A binder for this site on a ferredoxin from Sulfolobales had to reconcile two kinds of chemistry. Valine, isoleucine and phenylalanine side chains offered nonpolar surface to bury, while nearby lysine, arginine and glutamine side chains needed either polar partners or continued access to water. An 84-residue minibinder was varied against this surface, with each edit made on the running best. All structures and binding changes were computed, and none was observed experimentally.

Target sequence: MRLKKSDFKVGEKKKIIINGKDILIIYLGGNNFYALDSRCPHLGCDLSKVGVVIREELICQCHFTHFSLKDGRAIKGATKNPIKLYPVKIEGDEIEIEVK

Starting binder sequence: MQQFIDEFVEIGRAMIANAVREPGLTPRQERMMMRAFERNKRRFLRQLAGAGSEAEGERLLLRSLHALNRDFNRLYRRWGIMKN

Here is the predicted structure of the unmutated complex.
Amino acid sequence: MRLKKSDFKVGEKKKIIINGKDILIIYLGGNNFYALDSRCPHLGCDLSKVGVVIREELICQCHFTHFSLKDGRAIKGATKNPIKLYPVKIEGDEIEIEVK
Amino acid sequence: MQQFIDEFVEIGRAMIANAVREPGLTPRQERMMMRAFERNKRRFLRQLAGAGSEAEGERLLLRSLHALNRDFNRLYRRWGIMKN
Repeated sequence: MRLKKSDFKVGEKKKIIINGKDILIIYLGGNNFYALDSRCPHLGCDLSKVGVVIREELICQCHFTHFSLKDGRAIKGATKNPIKLYPVKIEGDEIEIEVK
Repeated sequence: MQQFIDEFVEIGRAMIANAVREPGLTPRQERMMMRAFERNKRRFLRQLAGAGSEAEGERLLLRSLHALNRDFNRLYRRWGIMKN
């Protein structure tokens, strides 16, 4: 799926549907886009609502599990289960998100 | 113990900034969240001063973050904001 970079503000989280999956997109400025599953792998909390981003970590407020935005690894908290990341390709003023 | 204080403050501030960005807060609502944050911070600092180990400090941090989240959720419900 292709989206425009101008549709995002720095620090913004957006949830969209791609191939029937709820995908969370996080923009941290510049070319720093991240695409991931929108549900926390612990108990399914909606990270678009209860996820907070600090530097390159996503923290679920339900049980304060910290996930790396670099590789989806659970750094600390209630679960060891990682969150799935999806490739984001930057092409000029657009981004392309690959969800299979 | 300073790492736990820093983490509480950083997470609490990020939770408020998140609410200000989406769904958005009035200046009064933001002030109310800031007051709840400061109240929880003071309580956390008092409890942490009595902690005798790093493990106890970490447990207090987690408990204090849950308490903060509970207070914020009460405010959200009061304002009709959905944070399920």

In the starting model, the binder's first helix laid I11, A14, M15 and N18 across target V52, I54, I59, Q61 and F64, while its E7 and E10 paired with target K76 and R55. The third helix brought L62, L65 and H66 against target F64, and the binder's C-terminal loop reached target K49.

## Design 1: H66V

When introduced into the starting binder, H66V was predicted to impair binding severely. In the third helix, the histidine had rested against target H63 and F64; with valine, the binder could not be placed reliably. A short, branched side chain may have been unable to reach these rings.

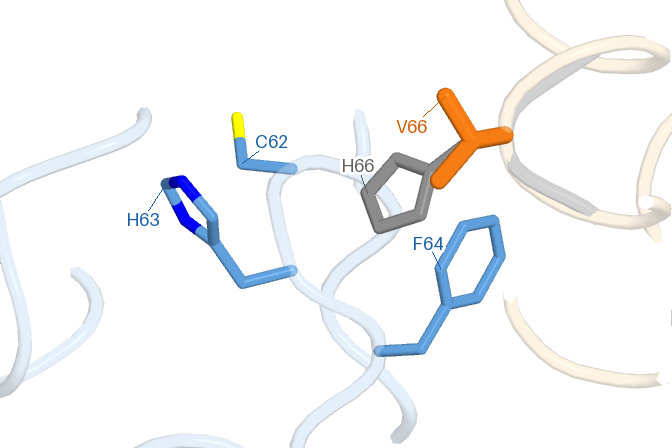
H66V is overlaid on the earlier pose, with the old side chain in gray, the new one in orange and target C62, H63 and F64 in blue. Dashes in these pictures mark polar contacts in a single prediction; the discussion ignores those that don't recur across predictions.

## Design 2: M82S

With M82S, the complex was predicted to be much more stable, and this design became the running best. Both methionine and serine only grazed target K49 from the C-terminal loop, although binder R21 gained a hydrogen bond to the backbone of target G11. A small polar residue may have suited the loop better, but the local contacts did not explain so large a gain.

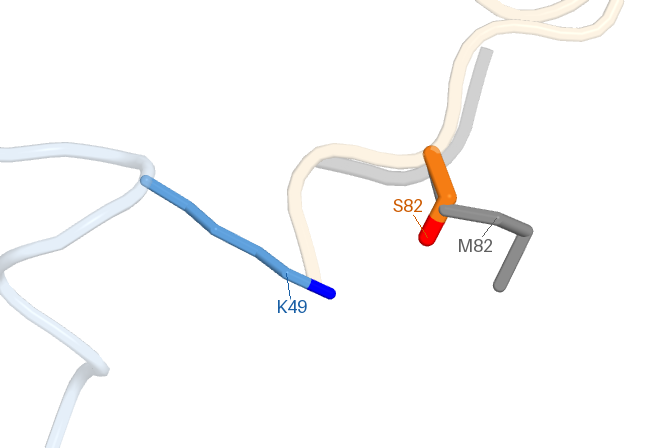
M82S is shown beside target K49.

## Design 3: S82W

The model suggested that S82W greatly hindered recognition of the target. Serine had made only glancing contact with target K49, and the tryptophan variant had no dependable binding geometry. Since serine outperformed both larger residues, the position appeared to disfavor bulk. S82 was retained.

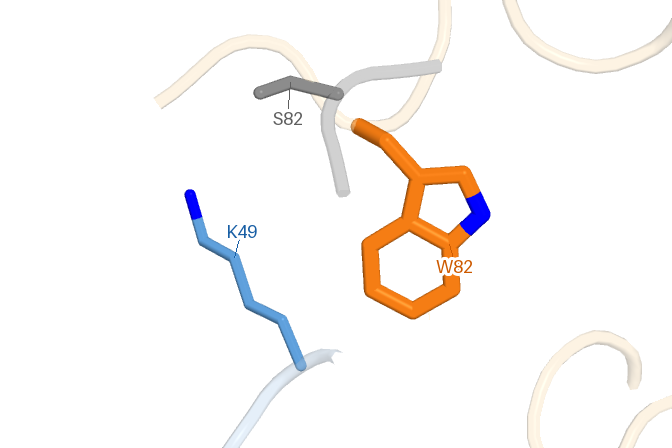
S82W is superimposed on the earlier pose, near target K49.

## Design 4: I11L

Introducing I11L had no appreciable effect on predicted binding. Leucine preserved this first-helix position's packing against target I54 and I59 but not F64. Binder N69 gained a hydrogen bond to target Q61, while binder R21 lost its bond to target G11. These changes may have offset one another, and isoleucine was kept.

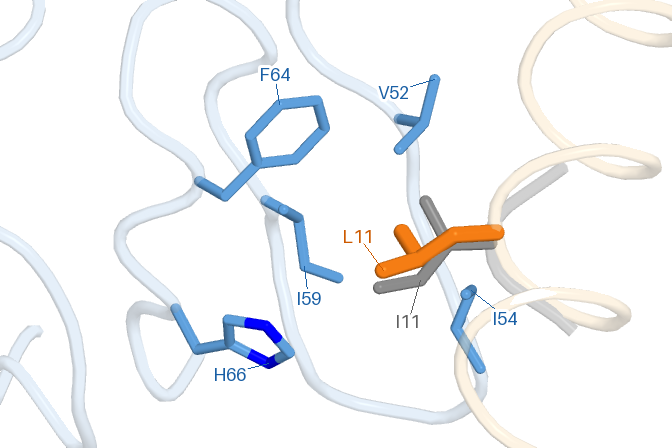
I11L is shown among target V52, I54, I59 and F64.

## Design 5: P23F

Once the binder acquired P23F, the modelled complex was more stable, and the edit joined M82S in the running best. Proline had made no persistent contact from the first helix, whereas phenylalanine brushed target K49, and neighboring binder E22 formed a salt bridge with target K13. Both the added surface and the removal of proline's backbone constraint could have contributed.

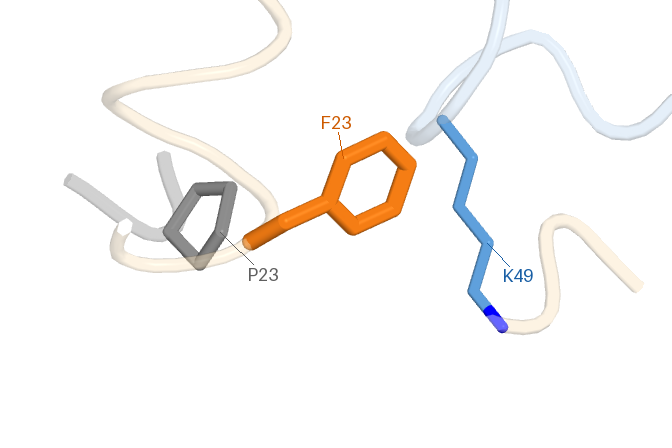
P23F is shown next to target K49.

## Design 6: I11W

According to the model, I11W strongly hindered recognition. Like leucine, tryptophan kept target I54 and I59 and lost F64. This time, however, binder E7 also lost its salt bridge to target K76, and binder A14 and H66 separated from target V52 and H63, respectively. The large indole probably disturbed the seating of both helices.

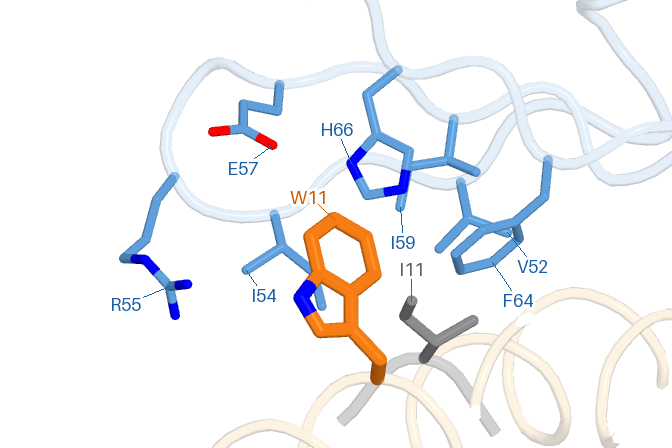
I11W is shown with target residues including V52, I54, I59 and F64.

## Design 7: L65V

Placed in the third helix, L65V was predicted to weaken binding sharply. Valine still met target F64, as leucine had, but binder I11 and L62 both lost contact with that ring. Leucine's longer reach may have organized the whole nonpolar cluster around it.

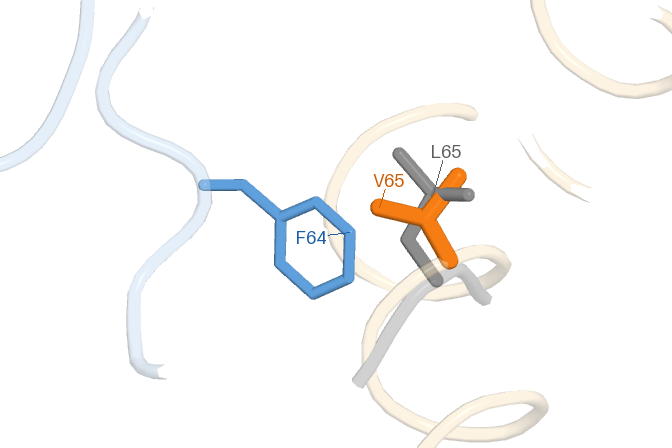
L65V is shown against target F64.

## Design 8: L65Y

With L65Y, the complex was expected to be less stable, although the penalty was smaller than for valine. Tyrosine also maintained contact with target F64, but packing was lost between binder I11 and that ring, and between binder A14 and target V52. Leucine, which stayed, seemed to fit better than either a smaller or a larger residue.

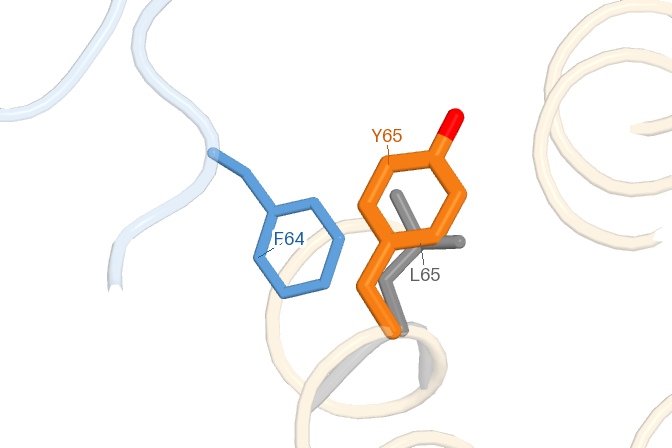
L65Y is shown alongside target F64.

## Design 9: F23L

The calculations suggested that F23L hindered recognition. Leucine did not sustain phenylalanine's light contact with target K49, and binder K83 no longer lay against target V50. Because leucine also lacks proline's constraint, the earlier gain at this position probably owed something to the aromatic ring itself.

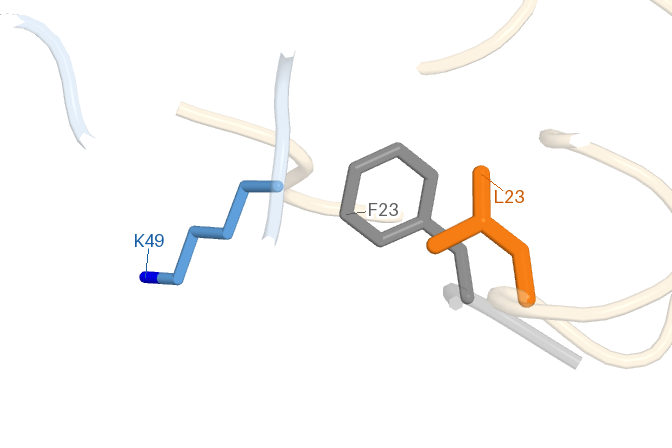
F23L is shown near target K49.

## Design 10: H66M

When introduced into the running best, H66M left predicted binding essentially unchanged and was not carried forward. Methionine covered target H63 and F64 just as histidine had. Together with the valine result, this implied that reach mattered more here than the particular chemistry of an imidazole ring.

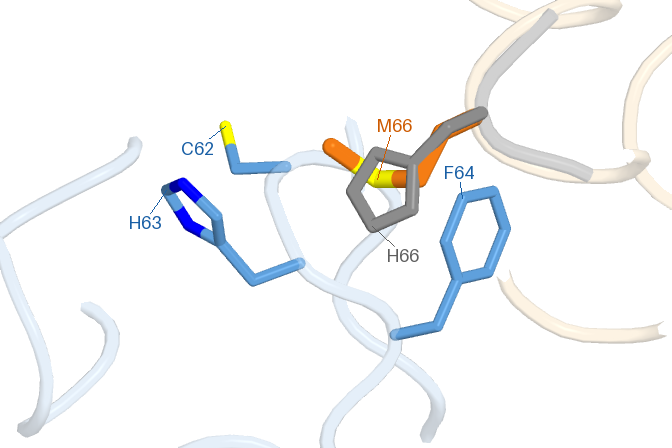
H66M is shown with target C62, H63 and F64.

## Design 11: E22W

After the binder acquired E22W, the computed complex was far less stable. This first-helix position exchanged a salt bridge with target K13 for packing against target S48 and K49. Either the lost charge pair or the bulk of tryptophan could have been responsible, and this design alone could not distinguish them.

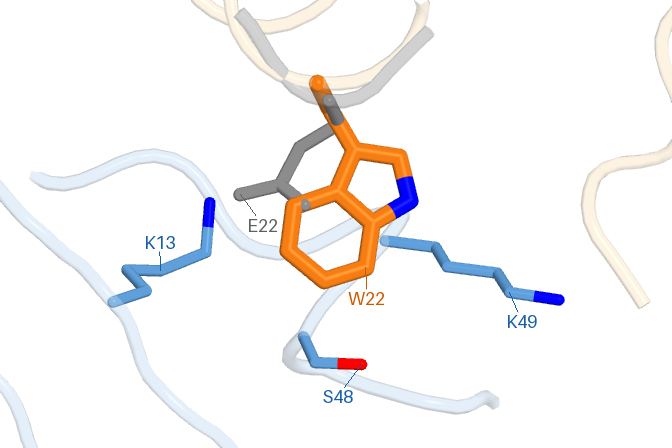
E22W is shown among target K13, S48 and K49.

## Design 12: A14L

The model indicated that A14L greatly hindered recognition. Leucine touched the same target residues as alanine, V52 and I54, but binder I11, one helical turn away, lost target I54 and F64. Alanine's methyl group probably allowed a close approach of the first helix that the larger side chain prevented.

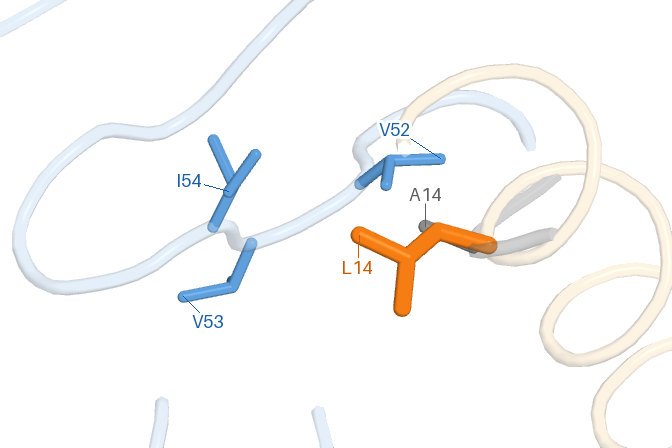
A14L is shown beside target V52, V53 and I54.

## Design 13: M15R

Introducing M15R severely impaired predicted binding. Methionine had extended from the first helix onto target Q61 and F64, whereas the arginine variant yielded no trustworthy arrangement of the complex. Burying a charged group beside the phenylalanine would have been costly, which offered a plausible explanation.

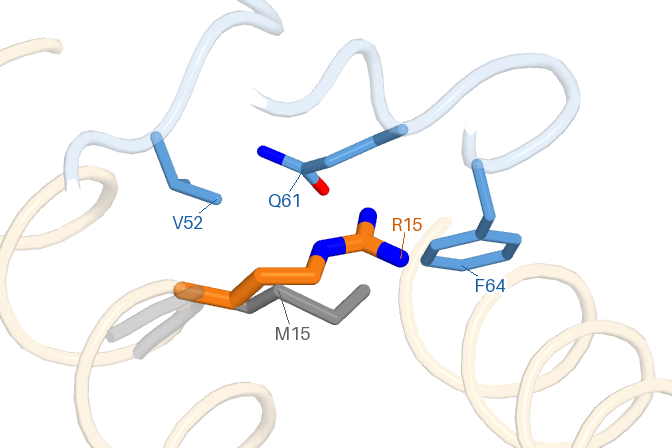
M15R is overlaid on the earlier pose, with target V52, Q61 and F64.

## Design 14: E22I

With E22I, the complex was predicted to be about as stable as before, and glutamate was retained. Isoleucine gave up the salt bridge to target K13 and leaned on target K49 instead. The charge pair thus appeared replaceable, making size or shape the likelier cause of the tryptophan penalty.

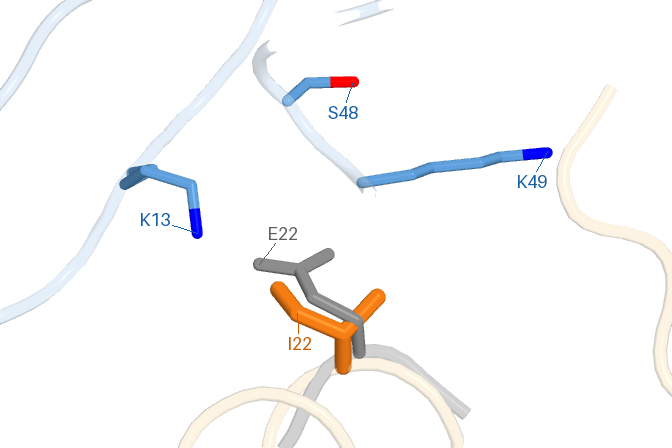
E22I is shown with target K13, S48 and K49.

## Design 15: N18H

The model suggested that N18H markedly hindered recognition. Like asparagine, histidine formed hydrogen bonds to target K13 and the K49 backbone and rested on target V52. The losses lay elsewhere: binder E22, N69 and K83 parted from target K13, F64 and V50, respectively. Accommodating the larger ring on the first helix may have shifted the surrounding interface.

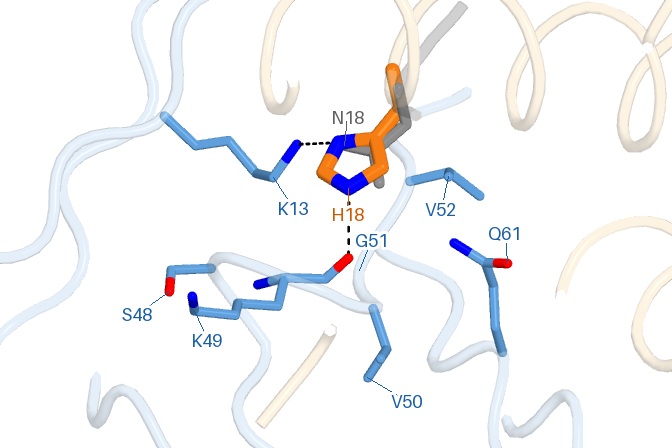
N18H is shown with target residues including K13, K49 and V52.

## Design 16: E10W

When placed in the first helix, E10W was predicted to impair binding substantially. Glutamate had both lain against target I54 and paired with target R55, while tryptophan merely skimmed I54. Glutamate's methylene groups and terminal charge apparently matched this boundary between nonpolar and basic surface.

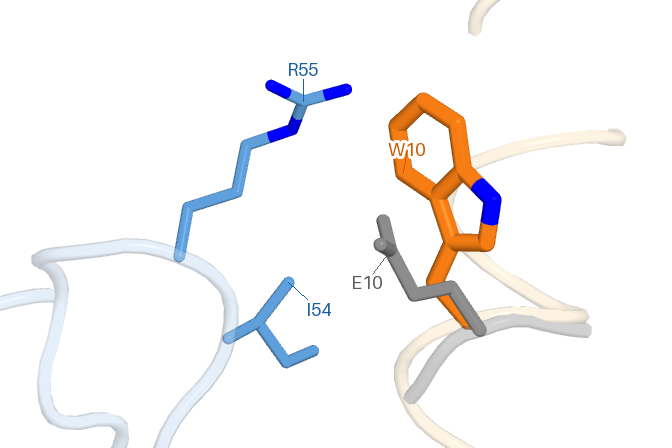
E10W is shown next to target I54 and R55.

## Design 17: N69H

With N69H, the modelled complex remained about equally stable, and the edit was not adopted. From the third helix, asparagine had contacted target F64 and hydrogen-bonded to the backbone of target Q61. Histidine packed against both and also formed a hydrogen bond to Q61, so the two residues seemed to serve a similar purpose.

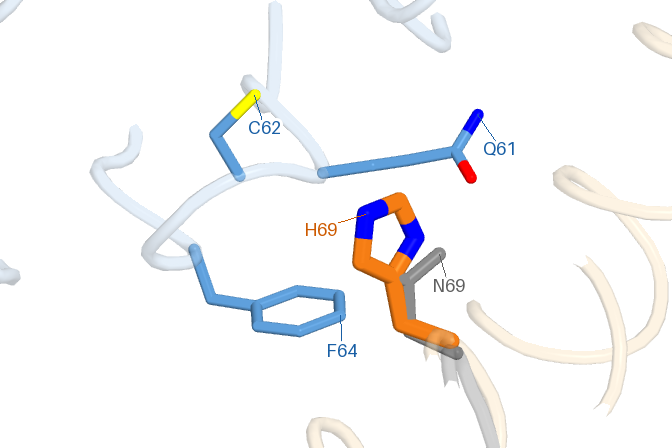
N69H is shown among target Q61, C62 and F64.

## Design 18: E22A

The calculations indicated that E22A scarcely affected recognition, leaving the running best unchanged. Alanine lost the salt bridge to target K13 and only grazed target S48. Binder F23 settled onto target K49, while binder A14 lost target V52. As with isoleucine, the charge pair seemed dispensable, perhaps because packing on K49 compensated.

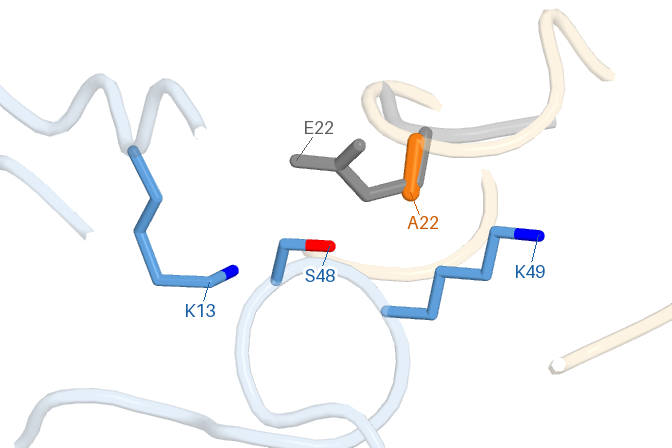
E22A is shown near target K13, S48 and K49.

## Design 19: K83T

When introduced into the C-terminal loop, K83T improved predicted binding and gave a new running best. Threonine maintained lysine's contact with target V50, and binder F23 now packed against target K49. A shorter, uncharged side chain near that target lysine may have eased the approach of this part of the binder.

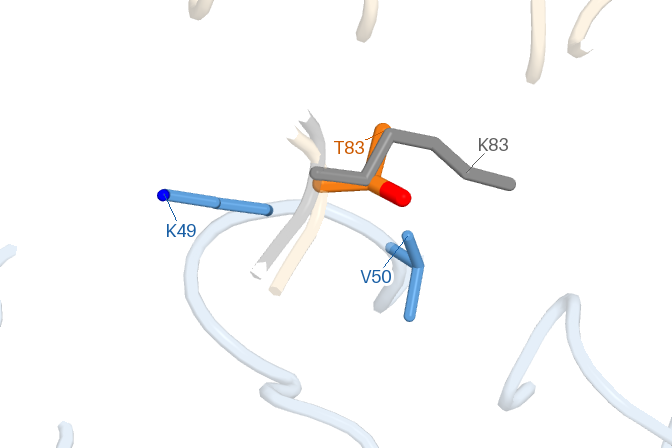
K83T is shown beside target K49 and V50.

## The overall best design and the preferences of the site

The best design combined M82S, P23F and K83T and was predicted, with a confidently modelled interface, to bind far better than the starting binder.

Final binder sequence: MQQFIDEFVEIGRAMIANAVREFGLTPRQERMMMRAFERNKRRFLRQLAGAGSEAEGERLLLRSLHALNRDFNRLYRRWGISTN

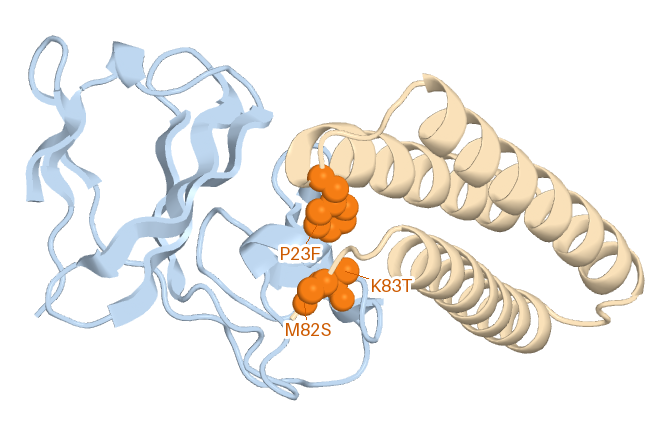
The final complex is shown with the target in pale blue, the binder in pale orange and the side chains that differ from the start as orange spheres.

The predictions favored a closely fitted nonpolar core over target V52, I54, I59 and F64. On the binder, this meant isoleucine or leucine at position 11, a small alanine at 14, methionine at 15, leucine at 65, and the reach of histidine or methionine at 66. Around that core, they favored binder E10 beside target R55, the compact N18 between target K13 and K49, and asparagine or histidine at 69 to bond with target Q61. Binder E7 and L62 also made contacts but were never varied.

Near target K49 and V50, the preferred binder residues were an aromatic F23 and the small, polar S82 and T83, with the backbone of binder S82 and N84 hydrogen-bonding to target K49. Binder position 22 tolerated glutamate, isoleucine or alanine. The predictions argued against valine at 65 or 66, arginine at 15, larger residues at 14, 18 or 65, and tryptophan at 10, 11, 22 or 82. Several disfavored edits kept their own contacts while costing other residues theirs, so the favored side chains were generally those that fitted without unsettling the rest of the interface.